# Reading a nanobody interface on a PASTA domain-containing protein

Target, a PASTA domain-containing protein from Streptomycetaceae: MKAPVTTAGGVPYVVGLDLQKARDAVWMSGYHFIKPHDALGRGRTQLMLSNWQVCDQNPGPGKIDKETTVKLGVVRKDEDCPSVPLPTEKPTAPDGVMPYLIGRSVNVVREALRDDVHVDADDLKSGRPIIVENHWKVCTQDPPAGAPLPDDKIRVGAVKFEEQCPAGKAG

Starting nanobody (VHH): QVQLQESGGGLVQAGGSLRLSCVASGRGANLNPAVWFRQAPGKERKFVAAIMDDSTQYAESVKGRFTISRDNAKNTVHLQMNSLKPEDTAVYYCHSNNFINFRNYWGKGTQVTVSS

Predicted structure:
């Protein structure tokens, strides 16, 4: 079995490769610190690398310090890369203020808040149960962003990512 | 939880040999890829050797003297160090980030001391 093609001396160009091939190319170039992330900000884990494709890389190609972490933004192969960078950093609720959650997946909403704040999530389209939270996009939030964060509960209304938020609702 | 453990360090005369081992344990642990680093007192950590599948990489200072290899059946990576020099004196660390969630895992290190 032949080794993956090595690139001379620098971070290779890996956008468009599946994640396994991208990881191998980066590693073979001498960059041993590699971190993929979900480019749609949905917090999904990349368990089977070959099912994911690279949308962006940081740093770009070139001779960079070998201790640098190469970050790879990825989506599933059946998804389109975002044409405009989406927020991929998890929201936080510093100072007890409701963060802006519209467009984020339901699992990311739960991760943004203290464990003692209950997230009551409802399907805005037809009342389907929300089981796999990273498939669901927040269209509405209560309280709104900027309001005081409740001690006990917030509510979000969601649809599947492939669906449009209902008319008159953000999304 | 993935854990890495190095062994095989010690005191050796210049020109001698040592064989280091790194064993991975825990759910999903394997050593493909694996990297050896070393850190001499008062100096920055330096790359030594790396292996992934059949491909290997070596720092220039160790090429021809050190050989990295992997035993998949034992989930172990070895570093065979021949023609040792006092400049090879360092703590040697094993590293991988091919485990769940791409976290960086490090062993605690093993001391190699080469006397002149």
């Amino acid at each position: 079995m032949k080794a993956p093609v090595t690139t001379a001396g620098g971070v290779p160009y890996v956008v468009g490769l599946d994640l396994q091939k991208a990881r191998d190319a980066v590693w073979m170039s001498g960059y041993h610190f590699i971190k993929p992330h979900d480019a749609l900000g949905r917090g999904r884990t990349q368990l089977m690398l070959s099912n994911w494709q690279v949308c962006d890389q940081n740093p770009g190609p070139g001779k960079i310090d070998k201790e640098t972490t190469v970050k790879l933004g990825v989506v599933r192969k059946d998804e389109d890369c975002p044409s405009v960078p989406l927020p991929t950093e998890k929201p936080t609720a510093p100072d007890g203020v409701m963060p802006y959650l519209i467009g984020r997946s339901v699992n990311v909403v739960r991760e943004a808040l203290r464990d003692d704040v209950h997230v009551d999530a409802d399907d805005l389209k037809s009342g389907r149960p929300i089981i796999v939270e990273n498939h669901w996009k927040v269209c509405t939030q209560d309280p709104p962003a900027g309001a005081p964060l409740p001690d006990d509960k917030i509510r979000v209304g969601a649809v599947k990512f492939e669906e449009q938020c209902p008319a008159g609702k953000a999304g | 939880q993935v854990q890495l453990q190095e062994s095989g360090g010690g005191l050796v005369q210049a020109g001698g040999s040592l064989r280091l081992s790194c064993v991975a344990s825990g759910r999903g642990a394997n050593l493909n890829p694996a990297v050896w680093f070393r850190q001499a007192p008062g100096k920055e950590r330096k790359f030594v050797a790396a292996i992934m599948d059949d491909s290997t990489q070596y720092a220039e200072s160790v090429k021809g003297r050190f050989t990295i290899s992997r035993d998949n059946a034992k989930n172990t990576v070895h570093l065979q160090m021949n023609s040792l020099k006092p400049e090879d004196t360092a703590v040697y660390y094993c590293h991988s980030n091919n485990f769940i969630n791409f976290r960086n895992y490090w062993g605690k290190g093993t001391q190699v001391t080469v006397s002149s």

The target site combined helical residues (R23, W27, M28, L49), a strand (F33, I34, P36) and neighbouring loops. Initially, binder P33, A50, M52 and Q57 gathered around target W27, while binder F37, H95, N104 and W106 met target F33. Numbering is sequential along each chain, without an antibody scheme. Every structure and binding outcome here came from computation rather than experiment.

## Round 1: Y58V

With Y58V in CDR2, predicted affinity rose. The tyrosine had no stable partner, whereas valine packed against target P4 and formed a backbone-to-backbone hydrogen bond with target V5. The smaller, β-branched residue may have let the two chains lie closer. This design became the current lead.

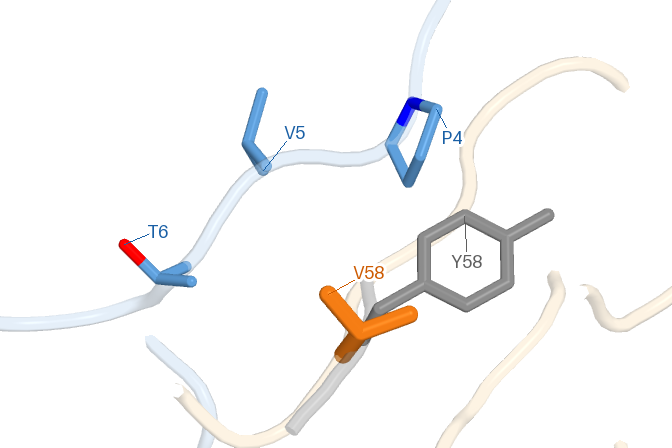
Y58V beside target P4, V5 and T6, with the old side chain gray, the new one orange and target residues blue. The close-ups each come from a single predicted structure, whose polar contacts are dashed; the text counts only contacts that most of the models share.

## Round 2: D53T and F102S

Together, D53T and F102S were expected to reduce affinity sharply. Binder D53 in CDR2 had no lasting contact, but F102 in CDR3 had covered target R23, I34, P36 and L49. The variant could not be placed reliably, perhaps because serine left that largely hydrophobic patch bare.

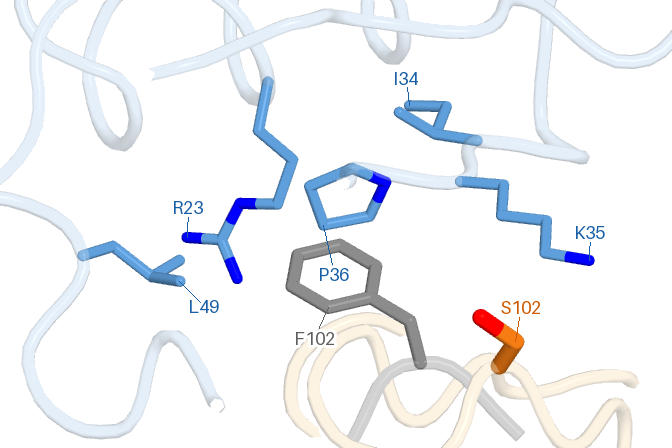
F102S with target R23, I34, P36 and L49.

## Round 3: D54S and N97Y

The variant carrying D54S and N97Y was predicted to bind far more weakly. Binder D54 had only grazed target M1 and K2, and N97 target H32 and I34. No dependable complex emerged. Tyrosine may have crowded the strand, though its effect was not isolated.

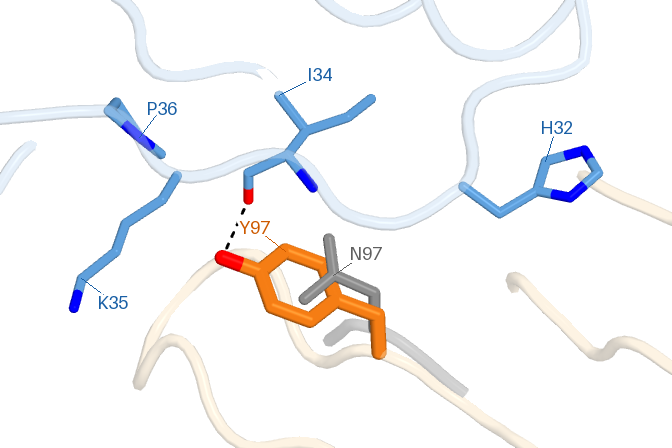
N97Y near target H32, I34 and P36.

## Round 4: H95L and F102L

Predicted affinity fell steeply with H95L and F102L. Binder H95 had rested against target F33, and F102 on its hydrophobic patch. The resulting binding mode was uncertain; leucine, although nonpolar, may be a poor stand-in for a flat ring at either position.

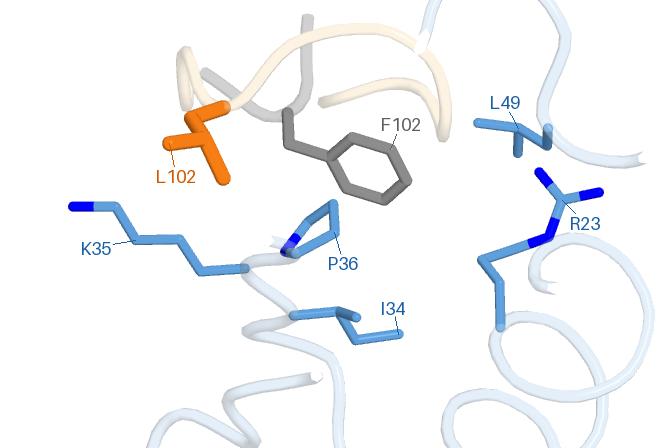
F102L, overlaid on the earlier design's pose, with target R23, I34, P36 and L49.

## Round 5: P33I and H95Y

Combining P33I with H95Y was expected to reduce affinity greatly. Binder P33 in CDR1 had packed on target W27, and H95 on target F33. Neither replacement could be positioned with confidence, and both added bulk where there may have been little room.

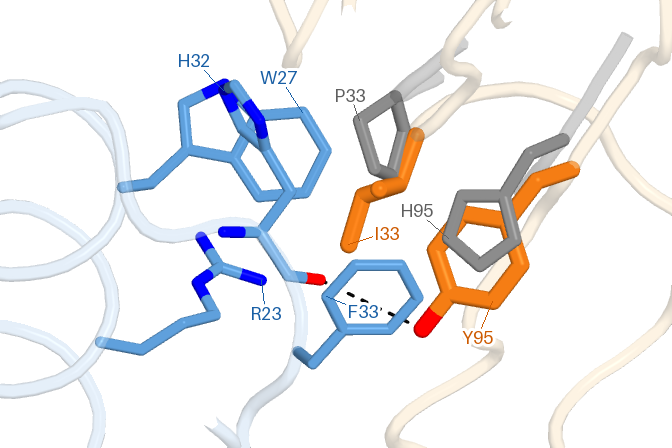
P33I and H95Y among target R23, W27, H32 and F33.

## Round 6: D53E and F102M

D53E with F102M brought a large fall in predicted affinity and no trustworthy pose. The first substitution kept the charge of a binder residue without regular contacts. The second put a flexible chain in place of the ring against target I34 and P36, making it the likelier cause.

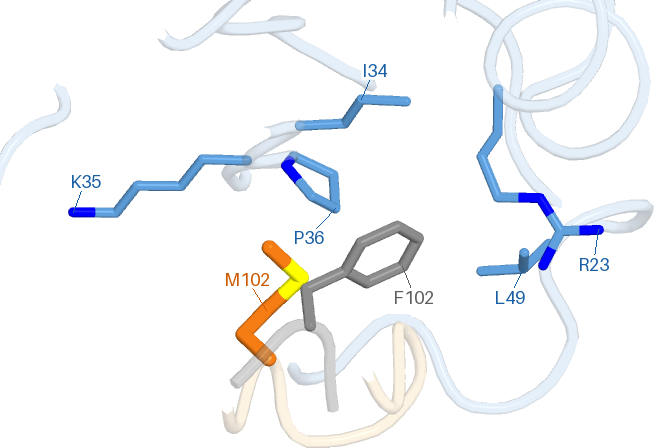
F102M facing target R23, I34, P36 and L49.

## Round 7: I51H and N97D

With I51H and N97D, the nanobody was predicted to bind much more weakly. Binder I51 had touched target M1, while N97 lay loosely beside target H32 and I34. The complex was left unresolved. Aspartate lacks asparagine's hydrogen-bond donor and is costly to bury, but either change could have been responsible.

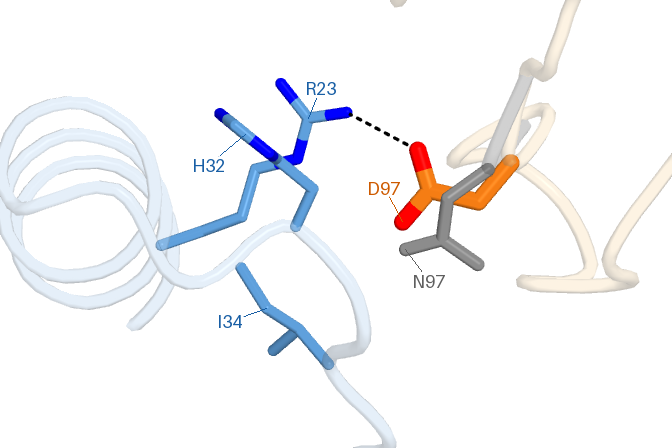
N97D near target R23, H32 and I34.

## Round 8: I51L and F99E

The pair I51L and F99E was expected to reduce affinity. Binder position 51 exchanged packing on target M1 for a glancing contact with target W27. In CDR3, F99 had packed on target R23, which glutamate scarcely reached, so the opposite charges yielded no salt bridge.

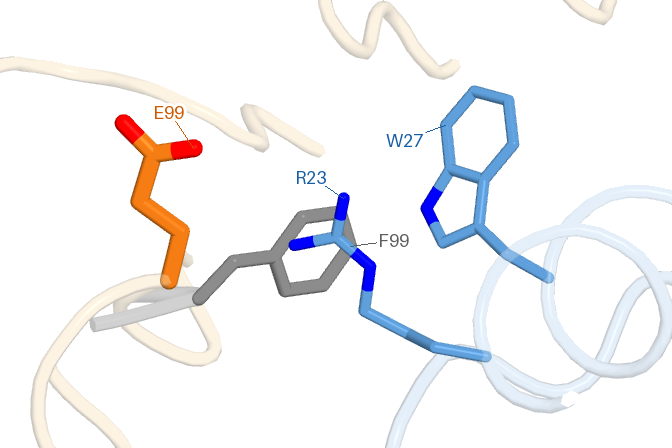
F99E beside target R23 and W27.

## Round 9: A50S

A50S alone made predicted affinity fall sharply. The binder's alanine had nestled against target W27 and H32, and with serine no reliable pose remained. This suggested that even one added hydroxyl was unwelcome against those rings.

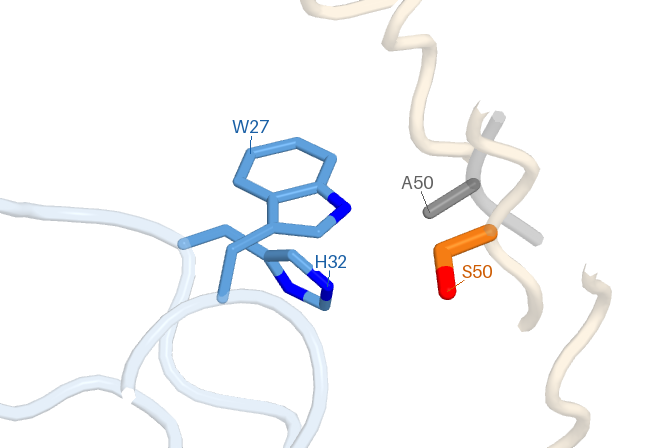
A50S with target W27 and H32.

## Round 10: F99L

On its own, F99L was predicted to make binding far weaker. The binder's phenylalanine had lain against target R23, and the leucine variant had no well-defined placement. The old contact alone did not explain so large a loss.

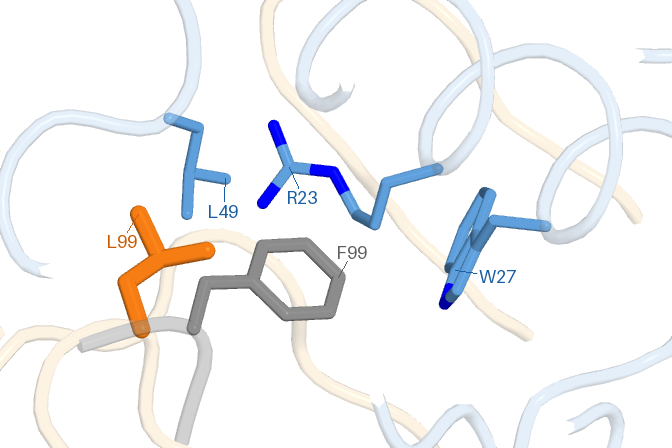
F99L near target R23, W27 and L49.

## Round 11: N97Q and F99L

N97Q together with F99L was expected to enhance affinity greatly. Where binder N97 had made only marginal contact, the longer glutamine packed on target F33 and I34 and hydrogen-bonded to the I34 backbone. Binder L99 packed on target R23 and W27, adding a backbone hydrogen bond to R23. In the framework, R45 lost its salt bridge to target E67, while F47 gained a backbone hydrogen bond to it.

Only Q97 distinguished this design from round 10, so glutamine turned the prediction around when L99 was present, plausibly by anchoring CDR3 to the strand. N97Q was never tried alone. Both substitutions entered the current lead.

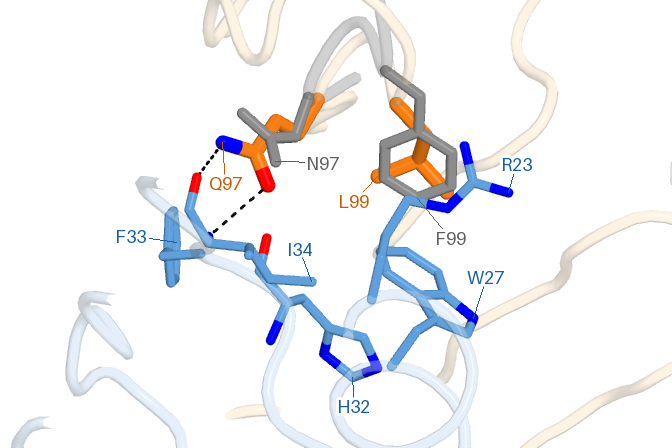
N97Q and F99L with target R23, W27, F33 and I34.

## Round 12: L99T and F102Y

Predicted affinity fell a long way with L99T and F102Y. Binder L99 had engaged target R23 and W27, and F102 the patch around target P36. No credible complex was obtained. Both substitutions brought hydroxyls to largely nonpolar contacts, a possible reason for the loss.

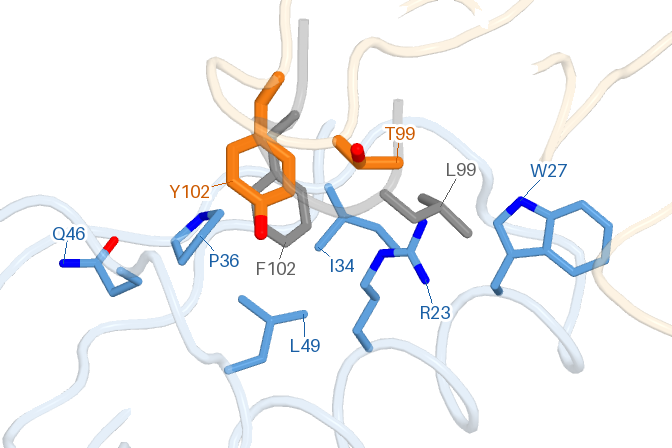
L99T and F102Y with target R23, W27, I34, P36 and L49.

## Round 13: V35G and S55V

The design with V35G and S55V was predicted to bind more tightly. Glycine gave up binder V35's contact with target H32, while V55 packed on target M28, which serine had merely brushed. Binder T56 gained a backbone-to-backbone hydrogen bond with target V5, and Q57 gained packing on target T7 and W27. Valine suited the nonpolar methionine, but the two effects were not separated. The current lead took on both.

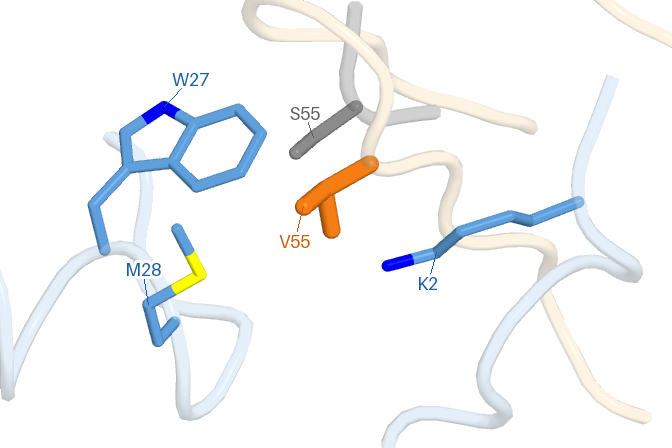
S55V beside target K2, W27 and M28.

## Round 14: P33V and L99T

P33V plus L99T was expected to reduce affinity substantially. Binder V33 only skimmed target R23 and W27, and T99 kept none of leucine's contacts. The pose shifted, restoring binder R45's salt bridge but breaking the backbone hydrogen bonds to target V5 and E67. Weaker packing around W27 may have allowed the slip.

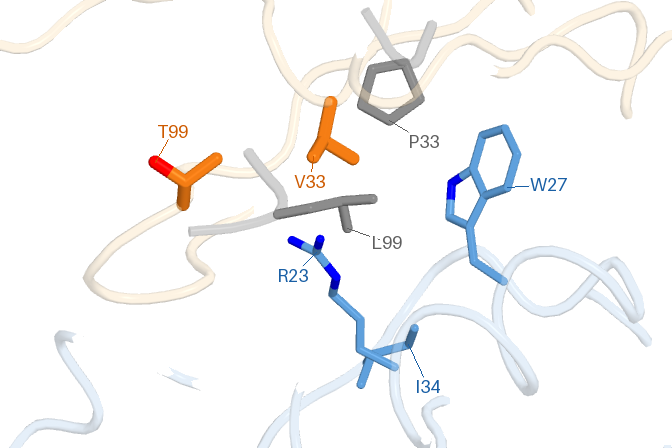
P33V and L99T near target R23, W27 and I34.

## Round 15: V55M and F102W

With V55M and F102W, predicted affinity fell markedly. Both larger residues retained their predecessors' partners, and binder R45's salt bridge returned. However, the backbone hydrogen bonds to target V5 and E67 disappeared, as did binder Q57's packing on target T7. Extra bulk may have disturbed the fit at a distance.

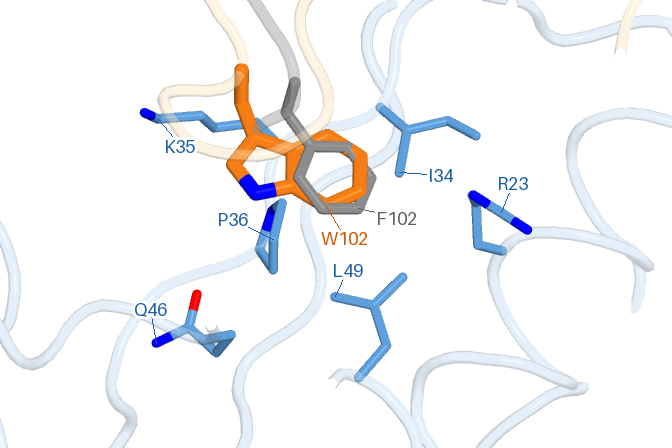
F102W against target R23, I34, P36 and L49.

## Round 16: P33S

P33S was predicted to weaken binding. Serine replaced proline's packing on target W27 with a hydrogen bond. Binder V55 gained contact with W27, but L99 lost it, and Q97 stopped packing on target F33. Proline's compact, rigid ring apparently supported the surrounding interface better.

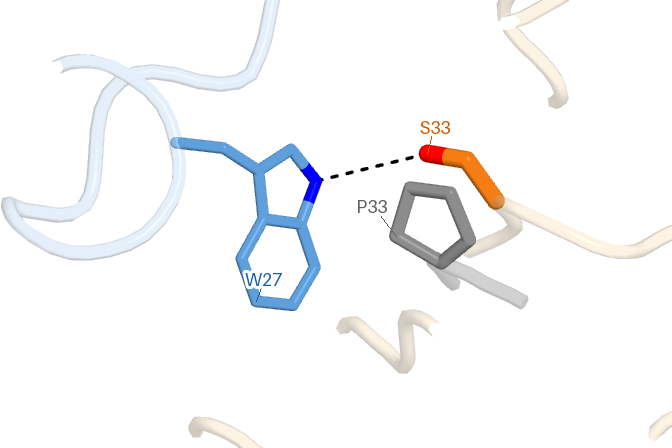
P33S beside target W27.

## Round 17: V55E and Q57L

Introducing V55E and Q57L was expected to reduce affinity severely. Binder V55 had packed on target M28, and Q57 had hydrogen-bonded to target H32 and the backbones of W27 and M28. The variant lacked a convincing pose, plausibly because glutamate brought charge to a nonpolar contact and leucine's side chain could not hydrogen-bond.

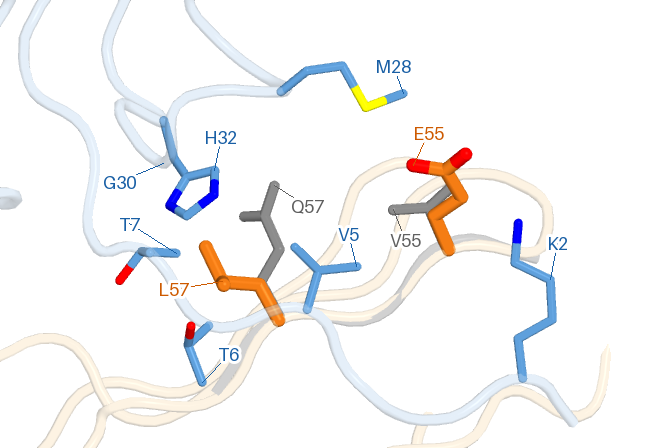
V55E and Q57L, overlaid on the earlier design's pose, with target T7, M28 and H32.

## Round 18: D54E and N104L

Predicted affinity fell with D54E and N104L. Binder position 54 lost a faint contact with target K2, while L104 packed on target F33, which asparagine had only approached. Binder F47 gained packing on target K66, but E44 came close to target D65, and that repulsion may have outweighed the gains.

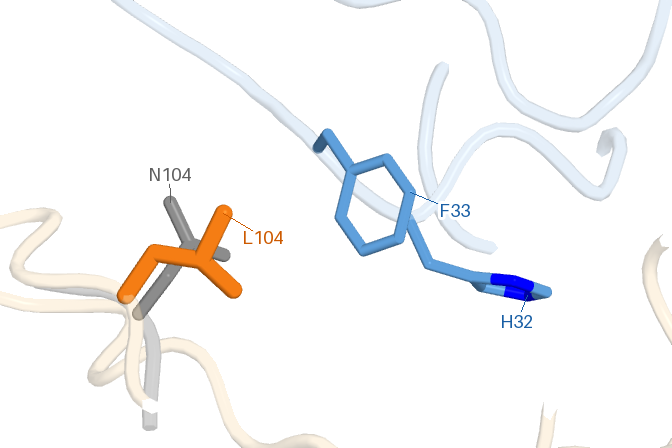
N104L near target H32 and F33.

## What the target wants from a binder

The best design came from round 13. It carried V35G, S55V, Y58V, N97Q and F99L, and was predicted to bind far more tightly than the start, with a confidently modelled interface.

Its sequence: QVQLQESGGGLVQAGGSLRLSCVASGRGANLNPAGWFRQAPGKERKFVAAIMDDVTQVAESVKGRFTISRDNAKNTVHLQMNSLKPEDTAVYYCHSQNLINFRNYWGKGTQVTVSS

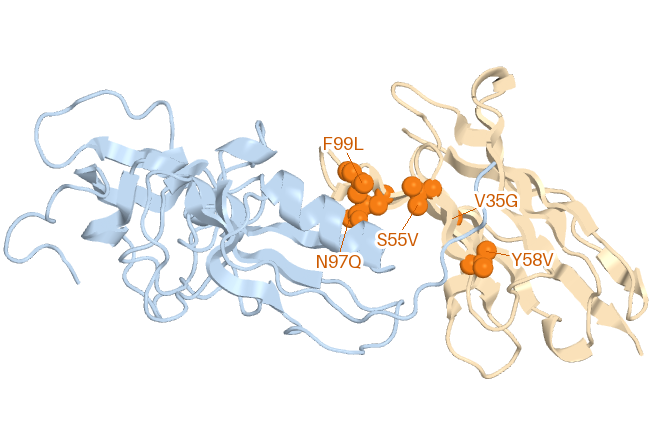
The final complex, with the target pale blue, the binder pale orange and side chains that differ from the start as orange spheres.

The predictions favored compact, nonpolar binder residues around the target helix: P33 and A50 against W27, and V55 against M28. Binder V58 suited target P4, beside the backbone pairing of binder T56 with target V5. Glutamines at binder positions 57 and 97 supplied hydrogen bonds to the target backbone, and L99 was favored only alongside Q97.

Rings covered the target strand, with binder F37, H95 and W106 on F33, and binder F102 on I34, P36 and nearby L49. Every variant that replaced H95 or F102 had much lower predicted affinity, although each carried a second substitution.

The predictions argued most directly against serine at binder positions 33 and 50 and against L99 with N97. More tentatively, they disfavored acidic residues at 55, 97 or 99, threonine at 99, and added bulk that cost backbone hydrogen bonds elsewhere.